Shaping a nanobody against a bacterial metal-dependent regulator

The target is a metal-dependent transcriptional regulator from bacteria, possibly just one domain of it, with this sequence: MTPKREDYLKLIFELGGDEVKVNNKQIVSGLDVSAASVSEMISKLVKEDLVEHSPYQGVQLTEKGLKKASTLIRKHRIWEVFLVEHLNYTWND

The site is mostly helical. It includes the target's hydrophobic Leu11, Phe13, Leu15 and Ile73, acidic Glu14 and basic Arg74 and Arg77, with Asp18 and Glu19 in a loop.

The binder is a 120-residue nanobody that starts as: QVQLQESGGGLVQPGGSLRLSCAASGSISIYLSMGWYRQAPGKQREQVATITSSGITVYADSVKGRFTISRDNAKNTVYLQMNSLKPEDTAVYYCNARLLYGDGYVDNSWGQGTQVTVSS

Structure prediction before any mutation:
Amino acid sequence: MTPKREDYLKLIFELGGDEVKVNNKQIVSGLDVSAASVSEMISKLVKEDLVEHSPYQGVQLTEKGLKKASTLIRKHRIWEVFLVEHLNYTWND
Amino acid sequence: QVQLQESGGGLVQPGGSLRLSCAASGSISIYLSMGWYRQAPGKQREQVATITSSGITVYADSVKGRFTISRDNAKNTVYLQMNSLKPEDTAVYYCNARLLYGDGYVDNSWGQGTQVTVSS
């Protein structure tokens, strides 16, 4: 399965791209794609103003990129809200 | 706020194995990632392994192939299986969680750390 633009944005955000630069090596490893594929996708994301790229340091989300990544992450969240369920599930039966 | 509690550290011989656990408790809205960092005396804290909310894993080069991060969503717990341990893996290992709250605020939570010592 070929990772899509949205998969890159989500991964970059998940790895701290709102606060720090995410290096391309982390993306290559995380998505299991070639370095060439990562470079090509990063160029597209830069052209769309979703990330800023620093040579040799990696990529960081722009404000526009962060808003888009946040929306994508919230759509995935349904099974990540479990501490409330864990507290309600804790039954010392 | 989320609290993180590490366990599983200890003393082990080179070539041995340990399994670290990190249990999260408290209020959570959305988790972005959980992972492990380590800090040896006199060195900067470094990333070891991260698992994202989507299940993607990322490792430091120095541990790739030897360490495996995994997650048990039912227990809100992340594990680090450490195999083929080397003296250079000696450090305090810290659990980290990155959380996204409803207003877009990202919180970084850290555990107190668990000591791993690899010595013959």

Its binding loops are CDR1, CDR2 and CDR3, and numbering runs sequentially along each chain rather than by an antibody scheme. All structures and outcomes here come from computation, not experiment. Each variant is built on and compared with the best design so far, called the reference.

How does Ser53Gly with Gly102Ser stack up against the starting design? It comes out ahead in predicted binding and becomes the reference. In CDR2, position 53 gives up its hydrogen bond to target Glu14, while the backbone of binder Ser54 gains one. In CDR3, position 102 loses its backbone bond to target Arg74, and binder Asn108 releases target Glu19. Glycine may help CDR2 settle around Glu14, though neither replacement is tested alone.

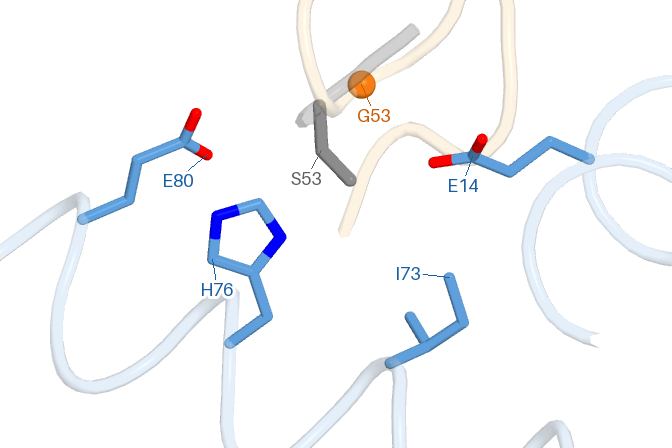
Ser53Gly near target Glu14 and Glu80, with the old side chain gray, the new one orange and target residues blue. Each close-up shows one of several predicted models, with close polar atoms joined by dashes; only those that persist from model to model count as bonds in the text.

Would Val58Gln with Tyr101Asp strengthen the grip? No, the predicted grip weakens. Binder Gln58 still lies against target Leu15 and Gln26, and Asp101 keeps the backbone bond to target Arg74. But the binder shifts, losing Ser33's bond to the target backbone and framework Asp61's salt bridge to target Lys25. Polar glutamine may suit the leucine surface less well than valine.

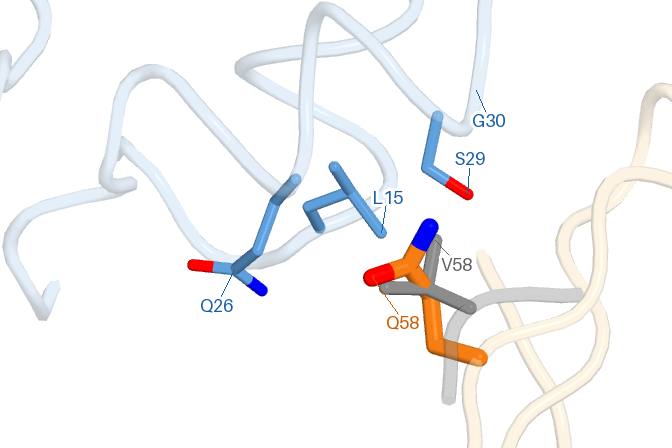
Val58Gln beside target Leu15 and Gln26.

Are Thr57Leu, Tyr105Arg and Asp107Glu tolerated without loss of affinity? Yes, predicted affinity even improves, and all three join the reference. Position 57 only grazes target Ser29 and Gly30 before and after, and the two CDR3 positions make no lasting contact. The benefit may be indirect: binder Tyr59 gains a backbone bond to target Ser29, Arg98 meets target Gly16, and Asn108 regains target Glu19.

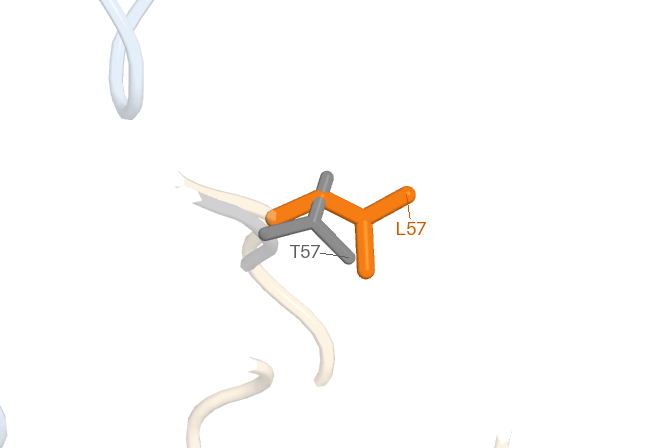
Thr57Leu, with no target residue close enough to draw.

Would ordering Thr52Arg, Ser54Ala and Leu57Ser give me a better binder? No, it is predicted to be far worse. In the reference, binder Thr52 and Ser54 hydrogen-bond to target Glu14, while Leu57 is peripheral. The variant cannot be placed reliably, so blaming the missing hydroxyls or arginine's bulk is only an inference.

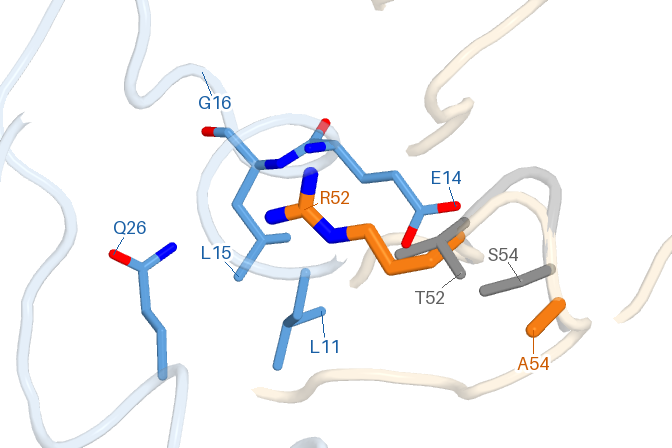
Thr52Arg and Ser54Ala laid onto the reference pose, near target Glu14 and Leu15.

Put plainly, do Val58Thr, Arg98Lys and Asn108Arg help or harm binding? They harm predicted binding greatly. Binder Arg98 bonds to the backbone of target Phe13 and Glu14 and pairs with target Asp18. Lys98 and Arg108 form salt bridges with the acidic loop, but those backbone bonds vanish, Thr58 draws away from target Leu15, and the binder moves. Charge alone seems insufficient here.

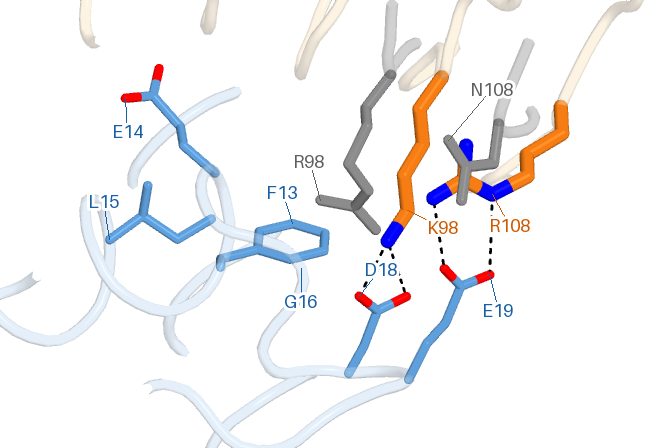
Arg98Lys and Asn108Arg with target Phe13, Glu14, Asp18 and Glu19.

How does Ile30Pro with Tyr101Asn compare with the reference? Predicted binding is roughly level, so the reference stays. Proline rests against target Arg77 as isoleucine did, while position 101 loses its backbone bond to target Arg74. This part of the interface appears to have some slack.

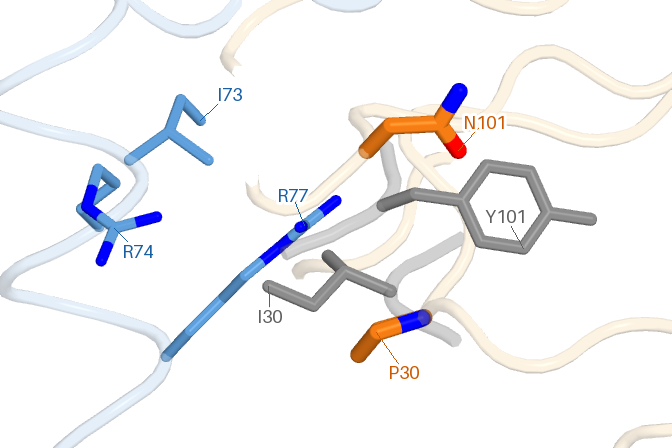
Ile30Pro and Tyr101Asn near target Arg74 and Arg77.

Would Leu32His with Ser102Gln tighten the binder's hold? No, the modelled hold is far weaker. Binder Leu32 sits against target Phe13, whereas the more polar histidine finds no stable partner. Gln102 engages target Arg74, but the binder repositions, and its Thr52 and Ser54 lose their bonds to target Glu14, which probably outweighs that gain.

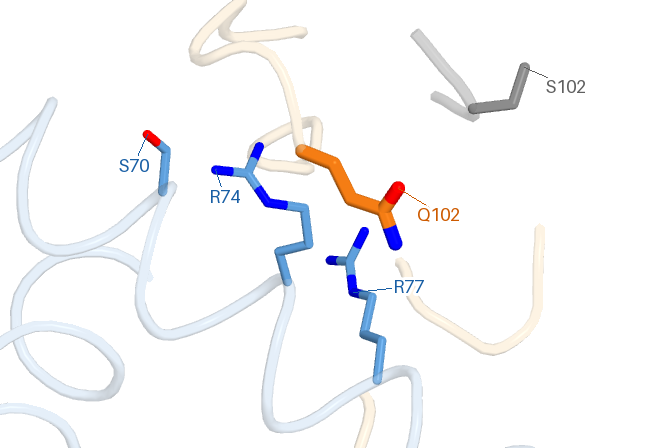
Ser102Gln near target Arg74, with the reference laid onto the variant's pose.

Can the binder take Ile30Trp and Arg98Glu without losing affinity? No, predicted affinity falls sharply. Tryptophan preserves the contact with target Arg77. Glu98, however, trades arginine's backbone bonds and salt bridge for a negative charge beside target Asp18, making repulsion a likely contributor.

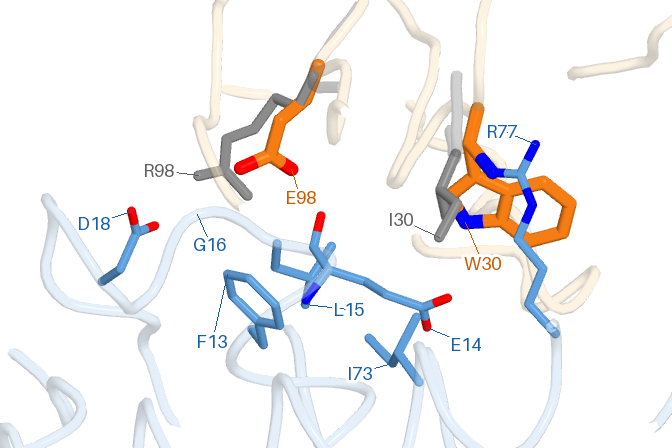
Arg98Glu and Ile30Trp with target Glu14, Asp18 and Arg77.

Would a variant with Ser33Ile, Tyr101Leu and Val106Ile be a better binder? No, a far worse one is predicted. In the reference, Ser33 bonds to the backbone of target Glu14, Tyr101's backbone bonds to target Arg74, and Val106 touches target Phe13. No dependable arrangement emerges for the variant, so contacts cannot explain the result, though isoleucine lacks serine's hydroxyl.

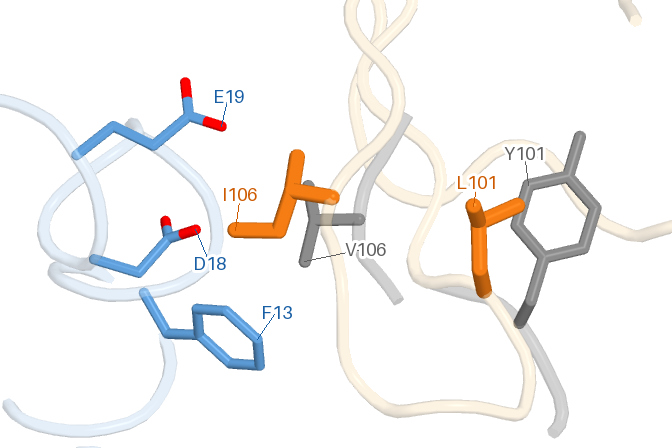
Val106Ile and Tyr101Leu laid onto the reference pose, with target Phe13, Asp18 and Glu19.

Do Ile30Val and Asn108Arg help or harm? They harm predicted binding. Valine still meets target Arg77, and Arg108 turns a hydrogen bond with target Glu19 into a salt bridge. Binder Leu100 loses touch with target Arg74, but the contacts otherwise look favorable and do not clearly explain the decline.

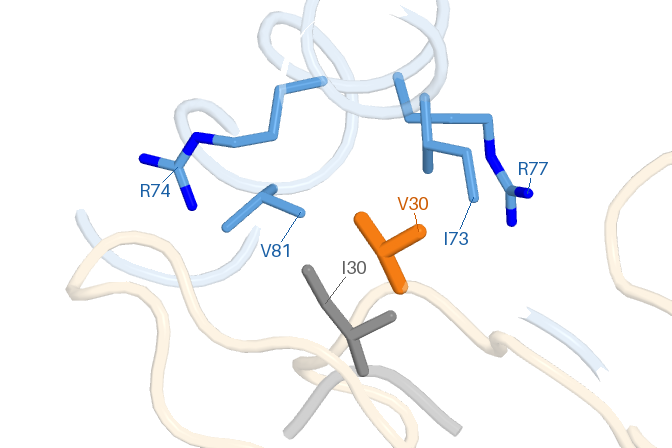
Ile30Val near target Arg74 and Arg77.

Where do Ile30Thr, Ser33Tyr and Val58Pro stand against the reference? Far behind it in predicted binding. Thr30 lets go of target Arg77, and Pro58 exchanges target Leu15 and Gln26 for Gly30. Tyr33 spreads over target Phe13 and Glu14, while the shifted binder loses Thr52's bond to that glutamate. A large ring may not fit where serine sat.

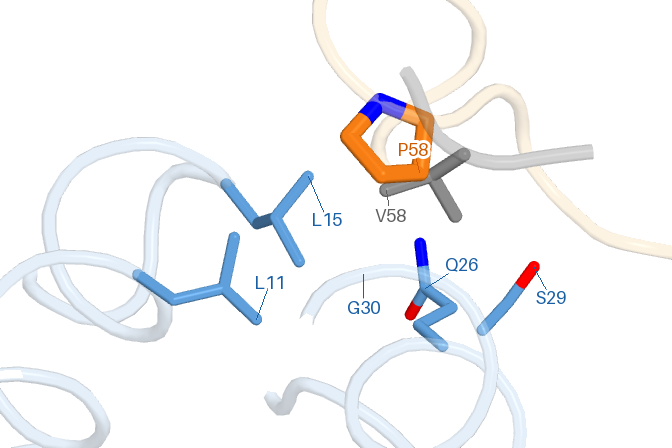
Val58Pro with target Leu15, Gln26 and Gly30.

Would Ile30Gly, Thr52Ala and Val58Ile strengthen binding? No, they are predicted to weaken it. Glycine has no side chain to lay against target Arg77, and alanine touches target Glu14 without threonine's hydrogen bond. Ile58 keeps valine's partners, though binder Thr50 loses target Leu15. The two trimmed side chains plausibly contribute to the loss.

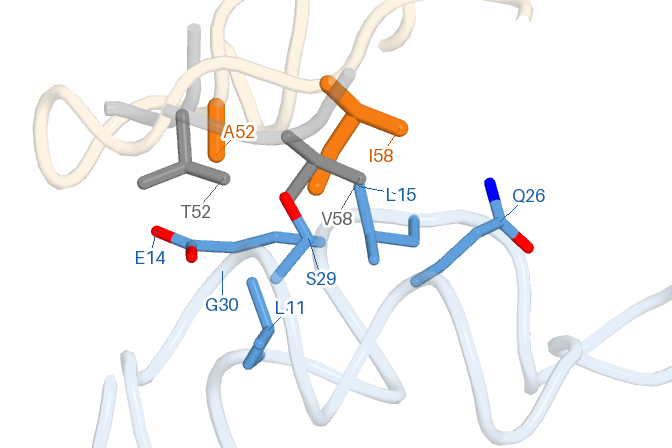
Val58Ile and Thr52Ala beside target Glu14, Leu15 and Gln26.

Is Ser33Asn with Ser54Arg tolerated? No, much of the predicted affinity is lost. Asn33 keeps serine's bond to the target backbone. Arg54 replaces hydrogen bonds to target Glu14 with a salt bridge but approaches positively charged target Lys10, and binder Thr52 and Arg98 lose their bonds to Glu14. Crowding and repulsion may outweigh the new pairing.

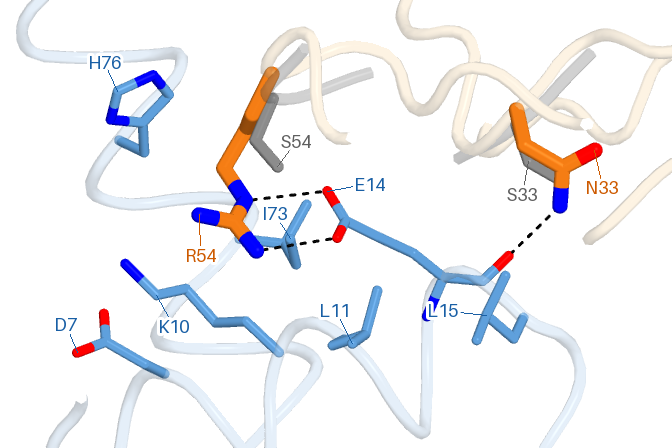
Ser54Arg and Ser33Asn with target Lys10, Glu14 and His76.

Would ordering Leu32Phe with Thr52Asn improve on what I have? No, the prediction is a far worse binder. Phe32 keeps target Phe13 and adds Ile73, and Asn52 still bonds to target Glu14. Yet the binder shifts, breaking Ser54's bonds to that glutamate and parting Ile56 from target Leu11. Larger residues may keep their own contacts while displacing their neighbors.

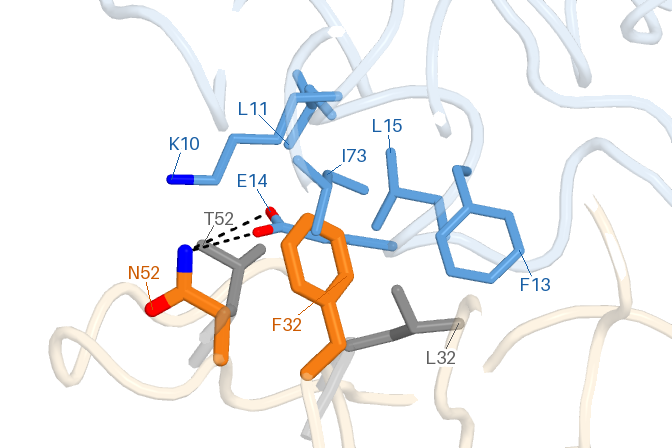
Leu32Phe and Thr52Asn near target Phe13, Glu14 and Ile73.

Does Ser33Asn with Leu100Phe help or hurt? It hurts computed binding. Asn33 again holds the target backbone, and Phe100 adds target Ser70 and Ile73 to leucine's partners, Phe13 and Arg74. Meanwhile, binder Thr50 and Val58 come away from target Leu15, suggesting that extra CDR3 contact does not repay lost CDR2 packing.

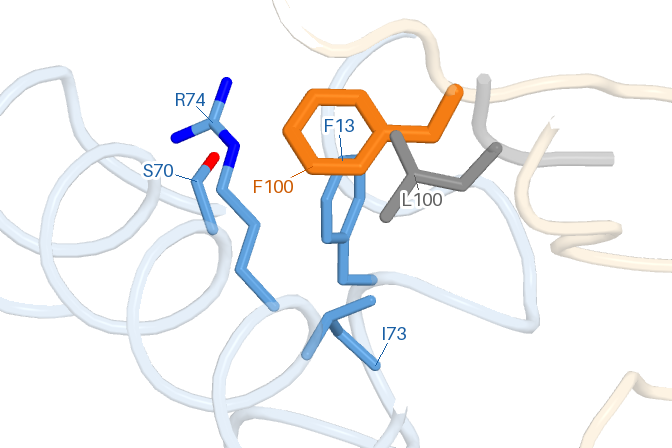
Leu100Phe among target Phe13, Ser70, Ile73 and Arg74.

How do Leu32Val, Arg98Tyr and Asn108His measure up? They fall far behind the reference in modelled binding. Val32 still touches target Phe13. Tyr98 hydrogen-bonds to target Asp18 but lacks arginine's charge and backbone bonds, and His108 meets target Glu19 without bonding. The binder moves and CDR2 loses its bonds to target Glu14, perhaps because CDR3 is less well anchored.

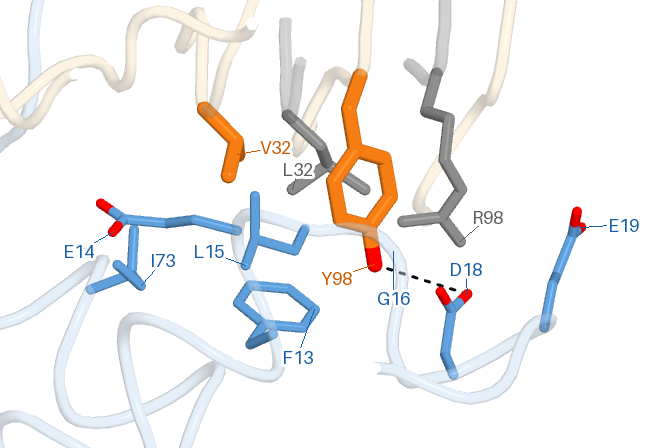
Arg98Tyr and Leu32Val with target Phe13, Glu14 and Asp18.

Would Leu32Asp with Glu107Asp firm up the grip? No, the expected grip is weaker. Position 107 has no lasting contact either way. Asp32 stays against target Phe13, but a carboxylate is probably a poorer partner for that ring than leucine. The binder shifts, and its Thr52 and Ser54 stop bonding to target Glu14.

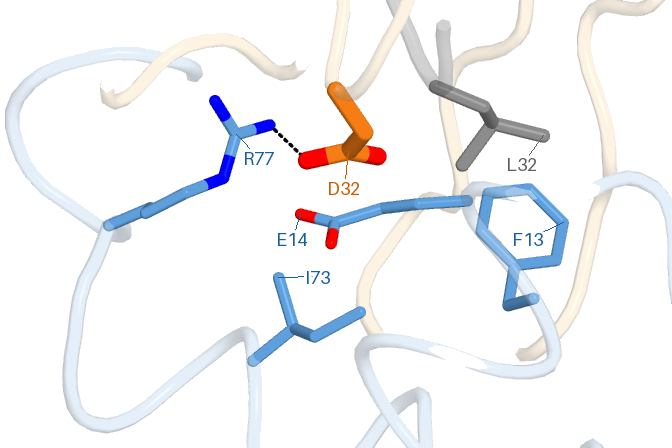
Leu32Asp beside target Phe13 and Glu14.

Does affinity survive Leu32Lys, Val58Thr and Val106Leu? No, it is predicted to drop steeply. Lys32 keeps target Phe13 and pairs with target Asp18, while binder Arg98 loses that salt bridge and its backbone bonds, possibly through competition. In the shifted complex, Thr58 leaves target Leu15 and Leu106 leaves target Phe13.

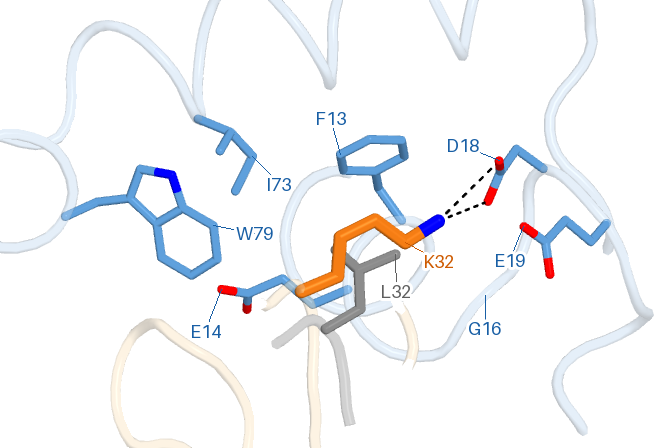
Leu32Lys with target Phe13, Glu14 and Asp18.

Would Thr52Asn with Leu100Trp give me a better binder? No, it is modelled as far worse. Tryptophan reaches target Ser70 and Ile73 but gives up Phe13. Asn52 keeps a bond to target Glu14 while binder Ser54 loses its own, as in the earlier Thr52Asn variant, hinting that asparagine disturbs this loop.

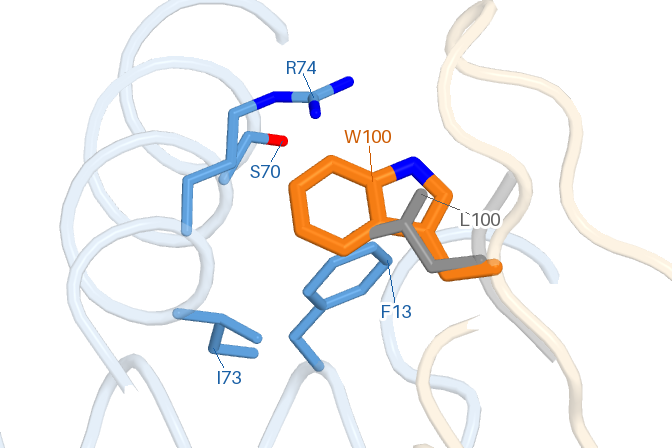
Leu100Trp near target Phe13, Ile73 and Arg74, with the reference laid onto the variant's pose.

The best design overall carries Ser53Gly, Thr57Leu, Gly102Ser, Tyr105Arg and Asp107Glu. It is predicted to bind far better than the start, with moderate confidence in its interface. Its sequence is: QVQLQESGGGLVQPGGSLRLSCAASGSISIYLSMGWYRQAPGKQREQVATITGSGILVYADSVKGRFTISRDNAKNTVYLQMNSLKPEDTAVYYCNARLLYSDGRVENSWGQGTQVTVSS

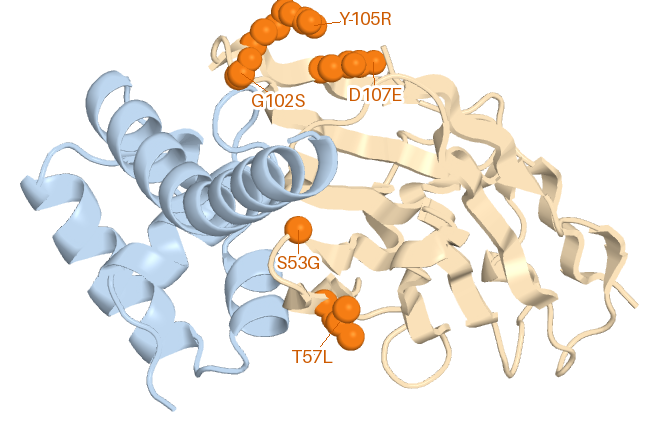
The final complex, with the target pale blue, the binder pale orange and side chains that differ from the start as orange spheres.

Because replacements always come in groups, the lessons for single positions are inferences. The predictions favor small hydroxyl side chains around target Glu14, supplied by binder Ser33, Thr52 and Ser54. They favor arginine at binder position 98, which reaches both the target backbone and Asp18, and asparagine at 108 for target Glu19. They also favor modest aliphatic side chains: binder Leu32, Leu100 and Val106 around target Phe13, Ile56 against target Leu11, and Val58, alongside Thr50, against target Leu15.

The predicted gains come from positions with little direct contact in the final complex, and binder positions 30 and 101 show some latitude. The predictions argue against bulky residues around target Glu14, acid facing target Asp18, and polar or oversized replacements at the hydrophobic contacts. Above all, they disfavor new contacts that come at the expense of the hydrogen bonds to target Glu14.